The target is a SKP1-like protein from Brachypodium distachyon.

Target sequence: MALLRWRRTRMVTLISKGGRNFKMPEAVALVSSRSCREALDYIEYRGNNTMMIKLLDIDPKPVSMLVNFCNHMAAAATSAASDDAAQRMREWEERFLGDDVDQALLYDLLSAAISIQADGLIDLVCKRVAHMIKGKTPQEIRTILGIQDDLTPDQRDEIRTDNSWIDI

Starting minibinder: MEKTLFQYIKEDPELKEAFREGLSPEEVIEILSDFKKEELKEIIEILGDFLDPEVIKEFVKSRR

Computed backbone of the complex, before any changes:
């Protein structure tokens, strides 16, 4: 049937550092990526059937993870008729990054997600980053943020002035 | 030379807002509640750009 041709022929290709490529169905991209939705509308209008996205500064691993996230998000949206689908997506998201993800991987993953405006993944990475400071001492937080305790007296006074409303 | 992840977030208003929205009021309170009173002013000075200012104000008011 003509409908099978429409469903099977359209893929989005992401190209990572070193030229390694990863593919996802157009239907997945339309759910997961604002950039892909805008570009696919343009491509469909002009009759083109392929899309390539170059992420040449980003290692294969974070690009692979981006594609995995997009596939899972689209699968969850397809099963939205199930009351449990949203709960299963949240549980999957909690496990997606793992317990031991480092800042270098989070940075690359965030960069990949921003590049295609994968808003769900941007939100997930930002939430993980926010929770890295939970239960830390002030010195540990300075280390995590990359802040050295080298403020000049003028810089320190400026910060105090801006926050003078804070009462211990 | 390389930006930290947090510097990257701080420099992008869209990402900074997404970061603030990624924490519920309860989560902000939980983060701040882990600190001693004598540490709170310093922590709020360090984290103020990354947390919802309305929740911080309510937290400080409640700890009076």
């Amino acid at each position: 049937m003509a409908l099978l041709r429409w469903r099977r022929t359209r893929m989005v290709t992401l190209i990572s550092k070193g030229g390694r490529n990863f593919k996802m169905p157009e239907a997945v991209a339309l759910v997961s990526s604002r950039s892909c939705r805008e570009a696919l509308d343009y491509i469909e209008y002009r009759g083109n059937n392929t899309m390539m996205i170059k992420l040449l500064d980003i290692d294969p691993k974070p690009v692979s993870m981006l594609v995995n996230f997009c596939n899972h998000m689209a699968a969850a949206a397809t099963s939205a008729a199930s009351d449990d689908a949203a709960q299963r997506m949240r549980e999957w998201e909690e496990r997606f990054l793992g317990d031991d993800v480092d800042q270098a991987l989070l940075y690359d993953l965030l960069s990949a997600a921003i590049s295609i405006q994968a808003d769900g993944l941007i939100d997930l990475v930002c939430k993980r980053v926010a929770h890295m400071i939970k239960g830390k001492t002030p010195q540990e937080i300075r280390t995590i943020l990359g802040i050295q305790d080298d403020l000049t007296p003028d810089q320190r006074d400026e910060i105090r002035t801006d926050n003078s409303w804070i009462d211990i | 030379m390389e930006k930290t992840l947090f510097q990257y977030i701080k420099e992008d208003p869209e990402l900074k807002e997404a970061f603030r929205e990624g924490l519920s009021p309860e989560e902000v309170i939980e983060i701040l509640s882990d600190f001693k009173k004598e540490e709170l002013k310093e922590i709020i000075e360090i984290l103020g750009d990354f947390l919802d200012p309305e929740v911080i104000k309510e937290f400080v008011k409640s700890r009076r």

All structures and binding outcomes here are computed predictions, and none comes from an experiment.

## Mutant 1

L5Y+E39A+E45N is predicted to be neutral, so the starting sequence remains the working design. In binder helix 1, Y5 keeps the leucine's contacts with target L106, Y107, L110 and V129 and adds a backbone hydrogen bond to Q103. In helix 4, A39 still meets target P138, while N45 loses I159 and only grazes N163. The changes may be individually minor or may offset one another.

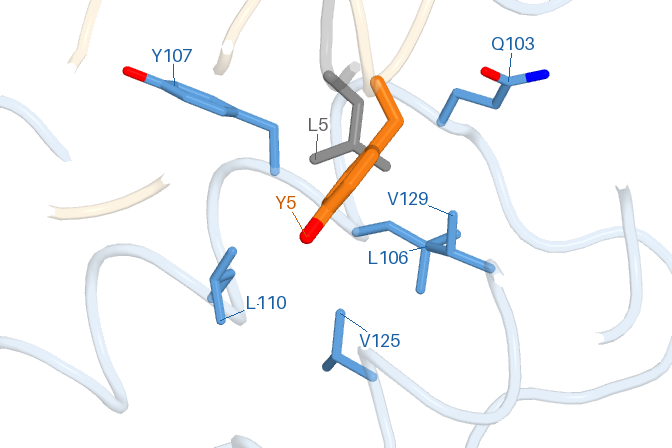
L5Y beside target Q103, L106, Y107, L110 and V129, with the old side chain gray, the new one orange and target residues blue. In every panel, a dashed line is a polar contact in that particular model; some don't hold up in repeat predictions, and the text doesn't count them.

## Mutant 2

I9A leaves predicted affinity about the same and is not kept. In helix 1, I9 only brushes target L110 and V129, and alanine makes no lasting contact. The isoleucine apparently contributes little to the interface.

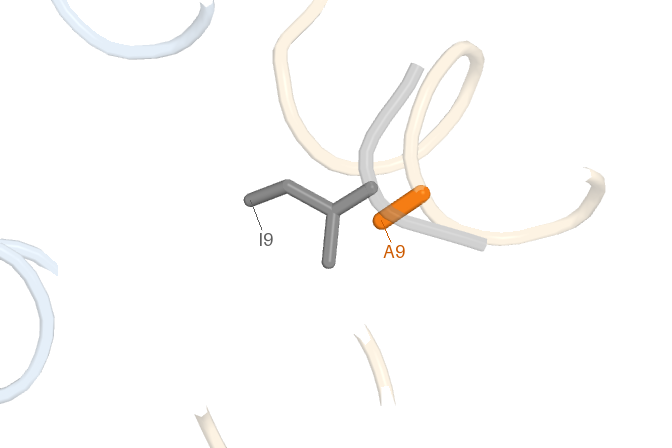
I9A, with the old binder laid onto the new pose and no target residue near enough to draw.

## Mutant 3

F19K is computed to be strongly unfavorable and is rejected. F19, in helix 2, rests against target V129 and A130, whereas the mutant cannot be placed reliably on the target. Lysine probably fails here because it brings a charge to a nonpolar patch that offers no compensation for lost water.

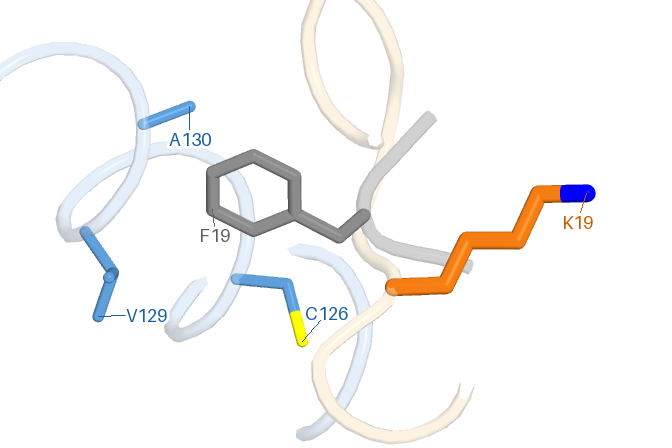
F19K near target C126, V129 and A130, with the mutant laid onto the earlier pose.

## Mutant 4

Predicted affinity is far lower for L15A+L23R+D34F, which is discarded. L15 in helix 2 contacts target I114, L23 in the following loop contacts A130, and D34 in helix 3 skims K134 and G135. The mutant has no dependable binding geometry. Shrinking one leucine and charging the other could both remove hydrophobic contact, but the effects are not separated.

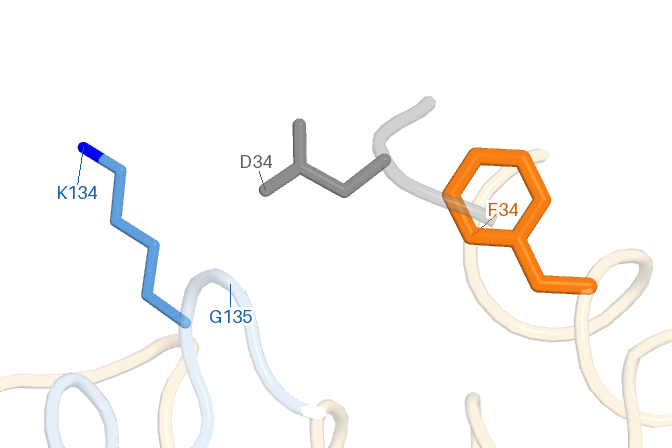
D34F near target K134 and G135, with the mutant laid onto the earlier pose.

## Mutant 5

Y8Q+G22D+L47W is expected to hurt and is not adopted. Beforehand, Y8 in helix 1 lies against target Y107, G22 in helix 2 grazes D123 and K127, and L47 in helix 4 meets I133 and I141. The mutant's position is uncertain. Possible causes include a polar group at 8, an acid near target D123 and a ring too bulky for position 47.

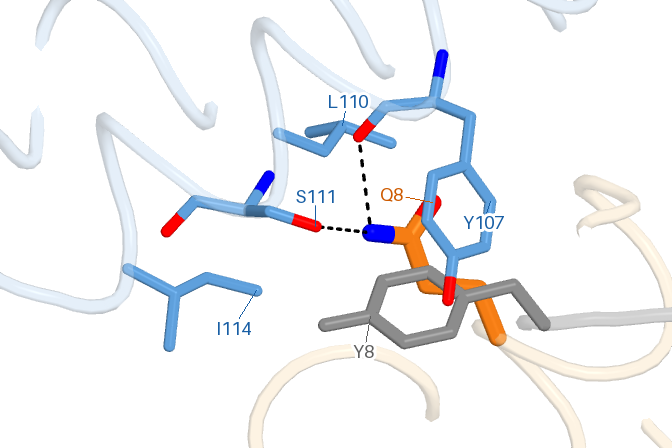
Y8Q near target Y107, L110, S111 and I114.

## Mutant 6

F6W+I9M+E39V is inferior by the score, and the working design stands. F6, in helix 1, sits among target V129, I133, I144 and L145, while I9 is peripheral and E39 touches P138. No reliable arrangement emerges for the mutant. Tryptophan may crowd the hydrophobic site, although either accompanying mutation could be responsible.

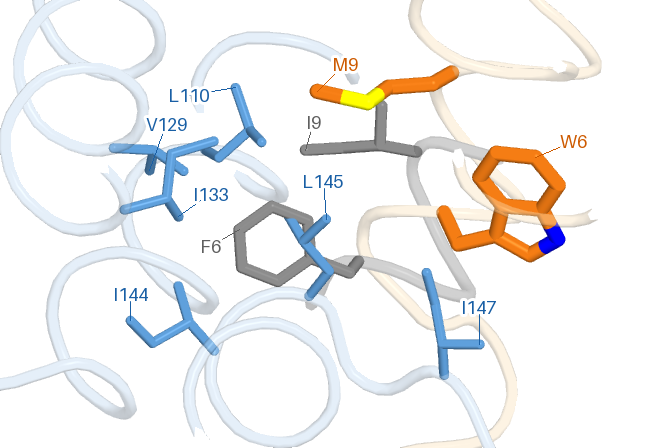
F6W+I9M near target L110, V129, I133, I144, L145 and I147.

## Mutant 7

F6Q is computed to make little difference and is not retained. Glutamine gives up the ring's contacts and leans on target I147. Elsewhere, binder E27 gains a salt bridge to target K127 and binder I31 reaches A130, which may compensate. Despite its broad hydrophobic contact, F6 appears replaceable.

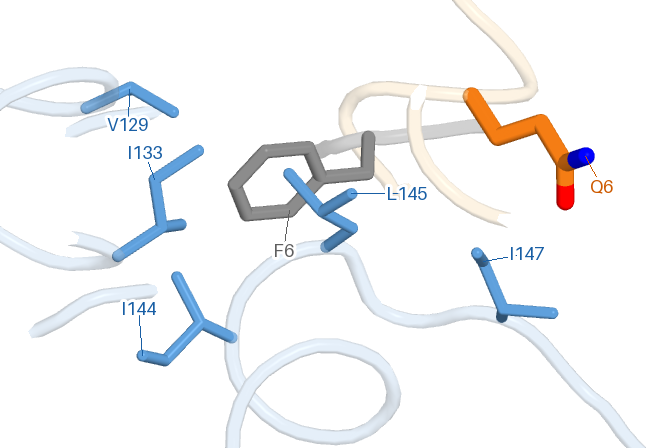
F6Q near target V129, I133, I144, L145 and I147.

## Mutant 8

F35V is predicted to be neutral and is set aside. In the loop before helix 4, F35 covers target K136, T137, P138 and I141, none of which valine holds steadily. Binder I31 and D34 gain contacts with target A130 and K134, respectively, but binder E30 loses its salt bridge to K134. These exchanges do not clearly explain why the ring is dispensable.

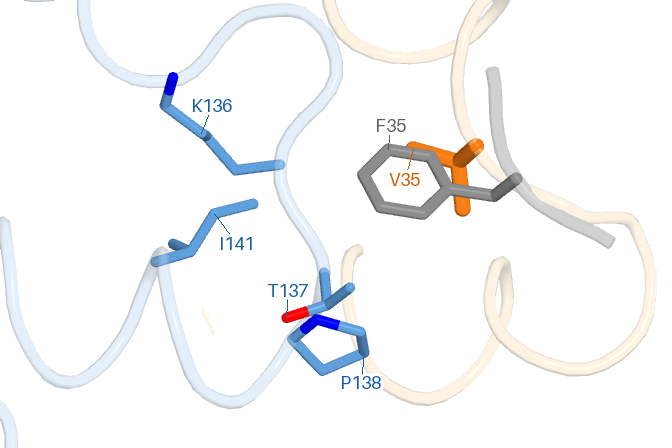
F35V near target K136, T137, P138 and I141.

## Mutant 9

With L5E, predicted affinity is essentially unchanged, as is the working design. Glutamate keeps only target Y107 from the leucine's hydrophobic surroundings. The binder shifts, bringing its A18 against target I114 and its L23 against C126. This repositioning may absorb the cost of the charge.

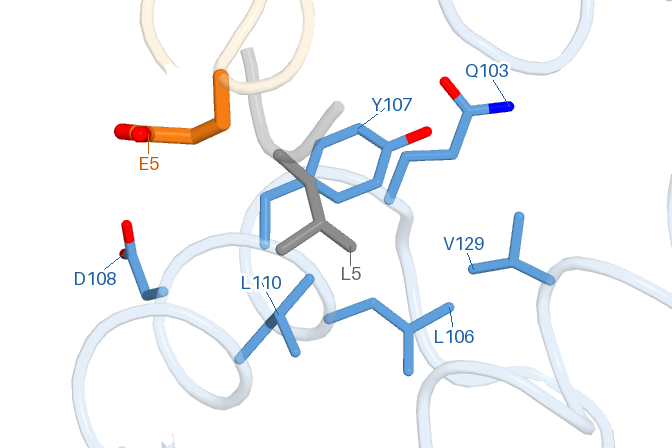
L5E near target Q103, L106, Y107, D108, L110 and V129.

## Mutant 10

F6Y+D34S+K41Q is predicted to be beneficial and becomes the working design. Y6 trades target V129, I133 and I144 for I147, keeps L145 and forms a hydrogen bond between its own backbone and that of L145. S34 loses the aspartate's marginal contacts, and Q41, in helix 4, moves from target I166 to R160.

The backbone bond may anchor helix 1, and removing the lysine may avoid repulsion from target R160. No mutation can be credited alone.

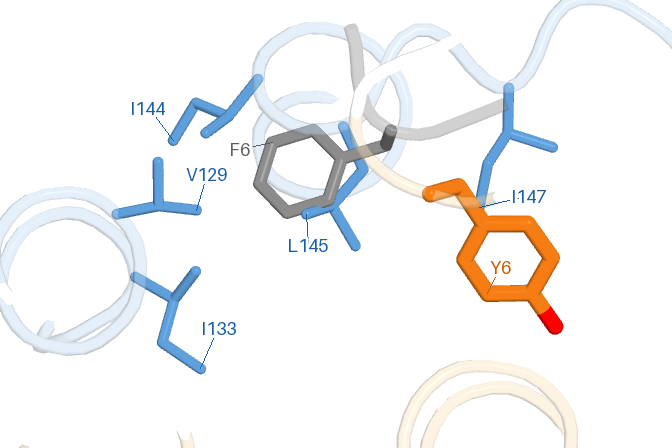
F6Y near target V129, I133, I144, L145 and I147.

## Mutant 11

Y8M+E27R+E42D is computed to be unfavorable and is dropped. In the working design, Y8 contacts target L110, S111 and I114; methionine exchanges I114 for Y107. In helix 3, E27R replaces a salt bridge to target K134 with a close pairing of positive charges. In helix 4, the shorter D42 keeps target P138 but loses the salt bridge to R142. The disrupted charge pairs are a plausible cause.

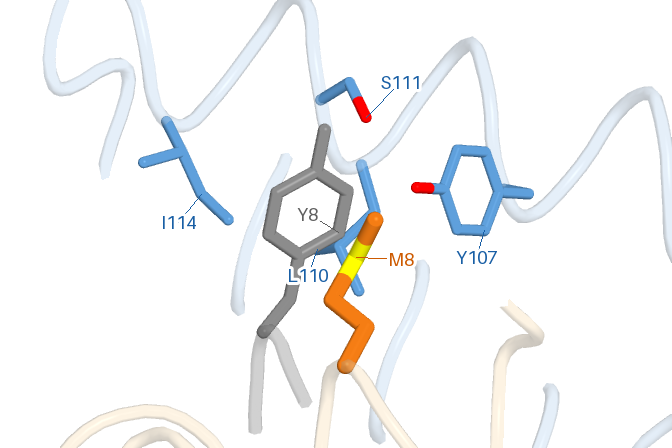
Y8M near target Y107, L110, S111 and I114.

## Mutant 12

E27K+Q41M+L47Q is expected to hurt substantially and is rejected. The original residues pair with target K134, lean on R160 and contact I133, respectively. The mutant's placement is too uncertain to assign new contacts. Another positive charge at 27 could repel target K134, and glutamine at 47 could suit its hydrophobic neighborhood poorly.

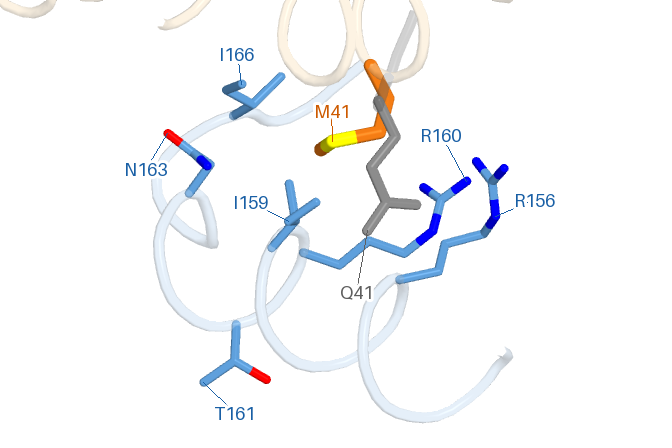
Q41M near target R156, I159, R160, T161, N163 and I166.

## Mutant 13

Predicted affinity is far higher with Y8M alone, and the mutation is carried forward. M8 again contacts target Y107, L110 and S111, where tyrosine met L110, S111 and I114. Binder Q41 also gains target N163. A flexible nonpolar chain may fit this helical surface better than a rigid ring, though the modest contact changes do not explain the size of the gain.

The comparison with mutant 11 shows that E27R+E42D outweighs this predicted benefit, without revealing how the two share the cost.

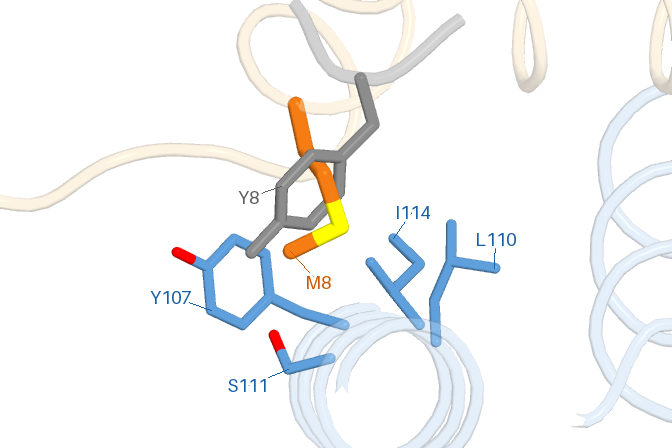
Y8M as a single mutation, near target Y107, L110, S111 and I114.

## Mutant 14

E2K+L5M+A18S is superior by the score and becomes the working design. In the N-terminal loop, K2 brushes target Y107, where glutamate had no stable partner. M5 keeps target L106, Y107 and V129, exchanges Q103 for L145 and forms a backbone-to-backbone hydrogen bond with L145. In helix 2, S18 retains the alanine's contact with target C126 and adds a hydrogen bond to D123, a good partner for a small hydroxyl side chain.

Binder K3 also gains a backbone hydrogen bond to target Y107. The added bonds may together outweigh a new like-charge approach between binder E21 and target D123.

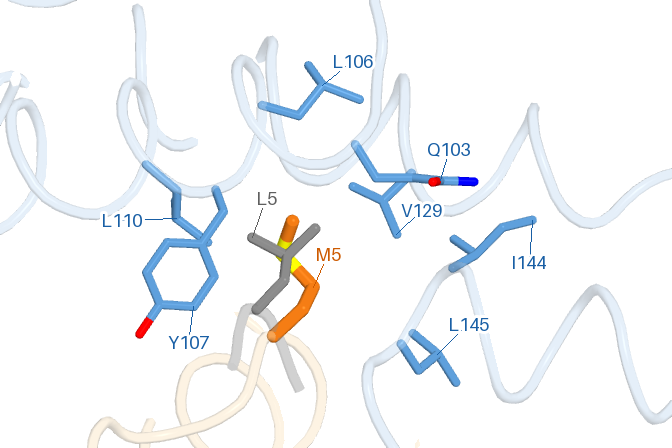
L5M near target Q103, L106, Y107, L110, V129, I144 and L145.

## Mutant 15

Y6F+M8A+F19Y is predicted to be strongly deleterious and is not kept. F6 loses the backbone bond to target L145 and the contact with I159. A8 no longer reaches target Y107, L110 or I114, and Y19 moves from V129 and A130 to C126. The binder shifts, and its K3 and M5 lose their backbone bonds too. Helix 1 appears to lose much of its anchoring, though no single cause is isolated.

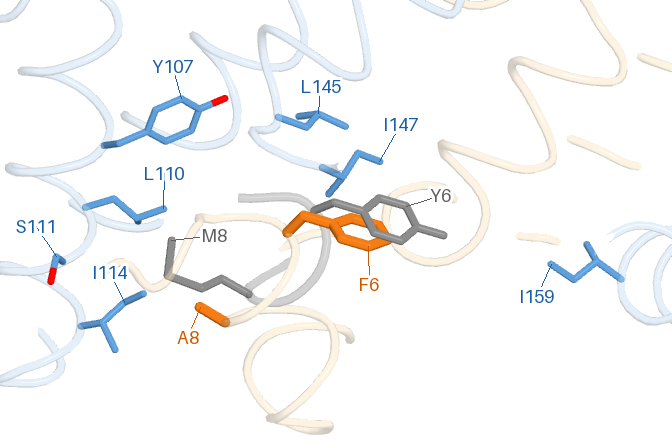
Y6F+M8A near target Y107, L110, S111, I114, L145, I147 and I159.

## Mutant 16

M8A+S18K+L47I is far inferior by the score and is discarded. A8 again loses the methionine's contacts. K18 forms a salt bridge with target D123 and meets I122 but leaves C126, while binder L15 loses both I122 and C126. I47 contacts target I133, which leucine only grazed in the working design.

The new salt bridge does not rescue the mutant. M8A, shared with mutant 15, is a likely contributor, and the longer lysine may also displace helix 2.

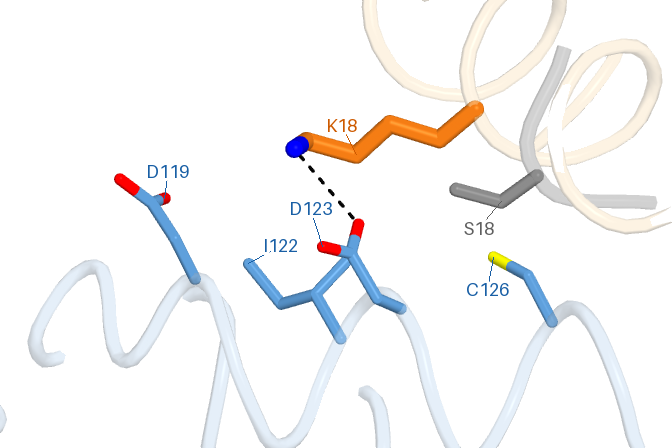
S18K near target D119, I122, D123 and C126.

## What the predictions favor

The best design is mutant 14, which carries E2K+L5M+F6Y+Y8M+A18S+D34S+K41Q. Its interface is modelled with confidence, and its predicted affinity is far higher than that of the starting binder.

Final sequence: MKKTMYQMIKEDPELKESFREGLSPEEVIEILSSFKKEELQEIIEILGDFLDPEVIKEFVKSRR

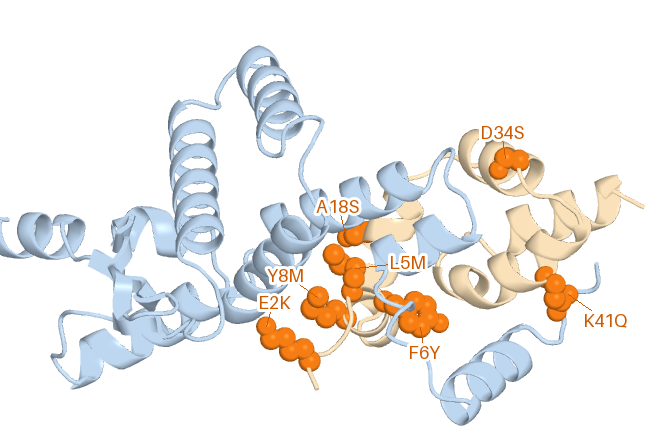
The final complex, with the target pale blue, the binder pale orange and side chains that differ from the start as orange spheres.

The predictions favor hydrophobic coverage from binder helices 1 and 2. The clearest preferences are methionine over tyrosine at 8, against target Y107, L110 and I114, and phenylalanine over lysine at 19, against V129 and A130. Binder L15 and L23 extend this surface, though neither is tested alone.

Polar contacts appear to position these helices. Binder M5 and Y6 form backbone bonds with target L145, and S18 bonds to D123. All three arrive in combined mutations, and positions 5 and 6 tolerate polar replacements in the starting design. Glutamates at binder 27 and 42 are best kept opposite target K134 and R142. The large side chains at binder 9 and 35 appear dispensable in the starting design.

Lysine at 19 is the clearest choice to avoid. Combined mutations also argue, less directly, against alanine at 8, a positive charge at 27, a shortened acid at 42 and replacement of L47.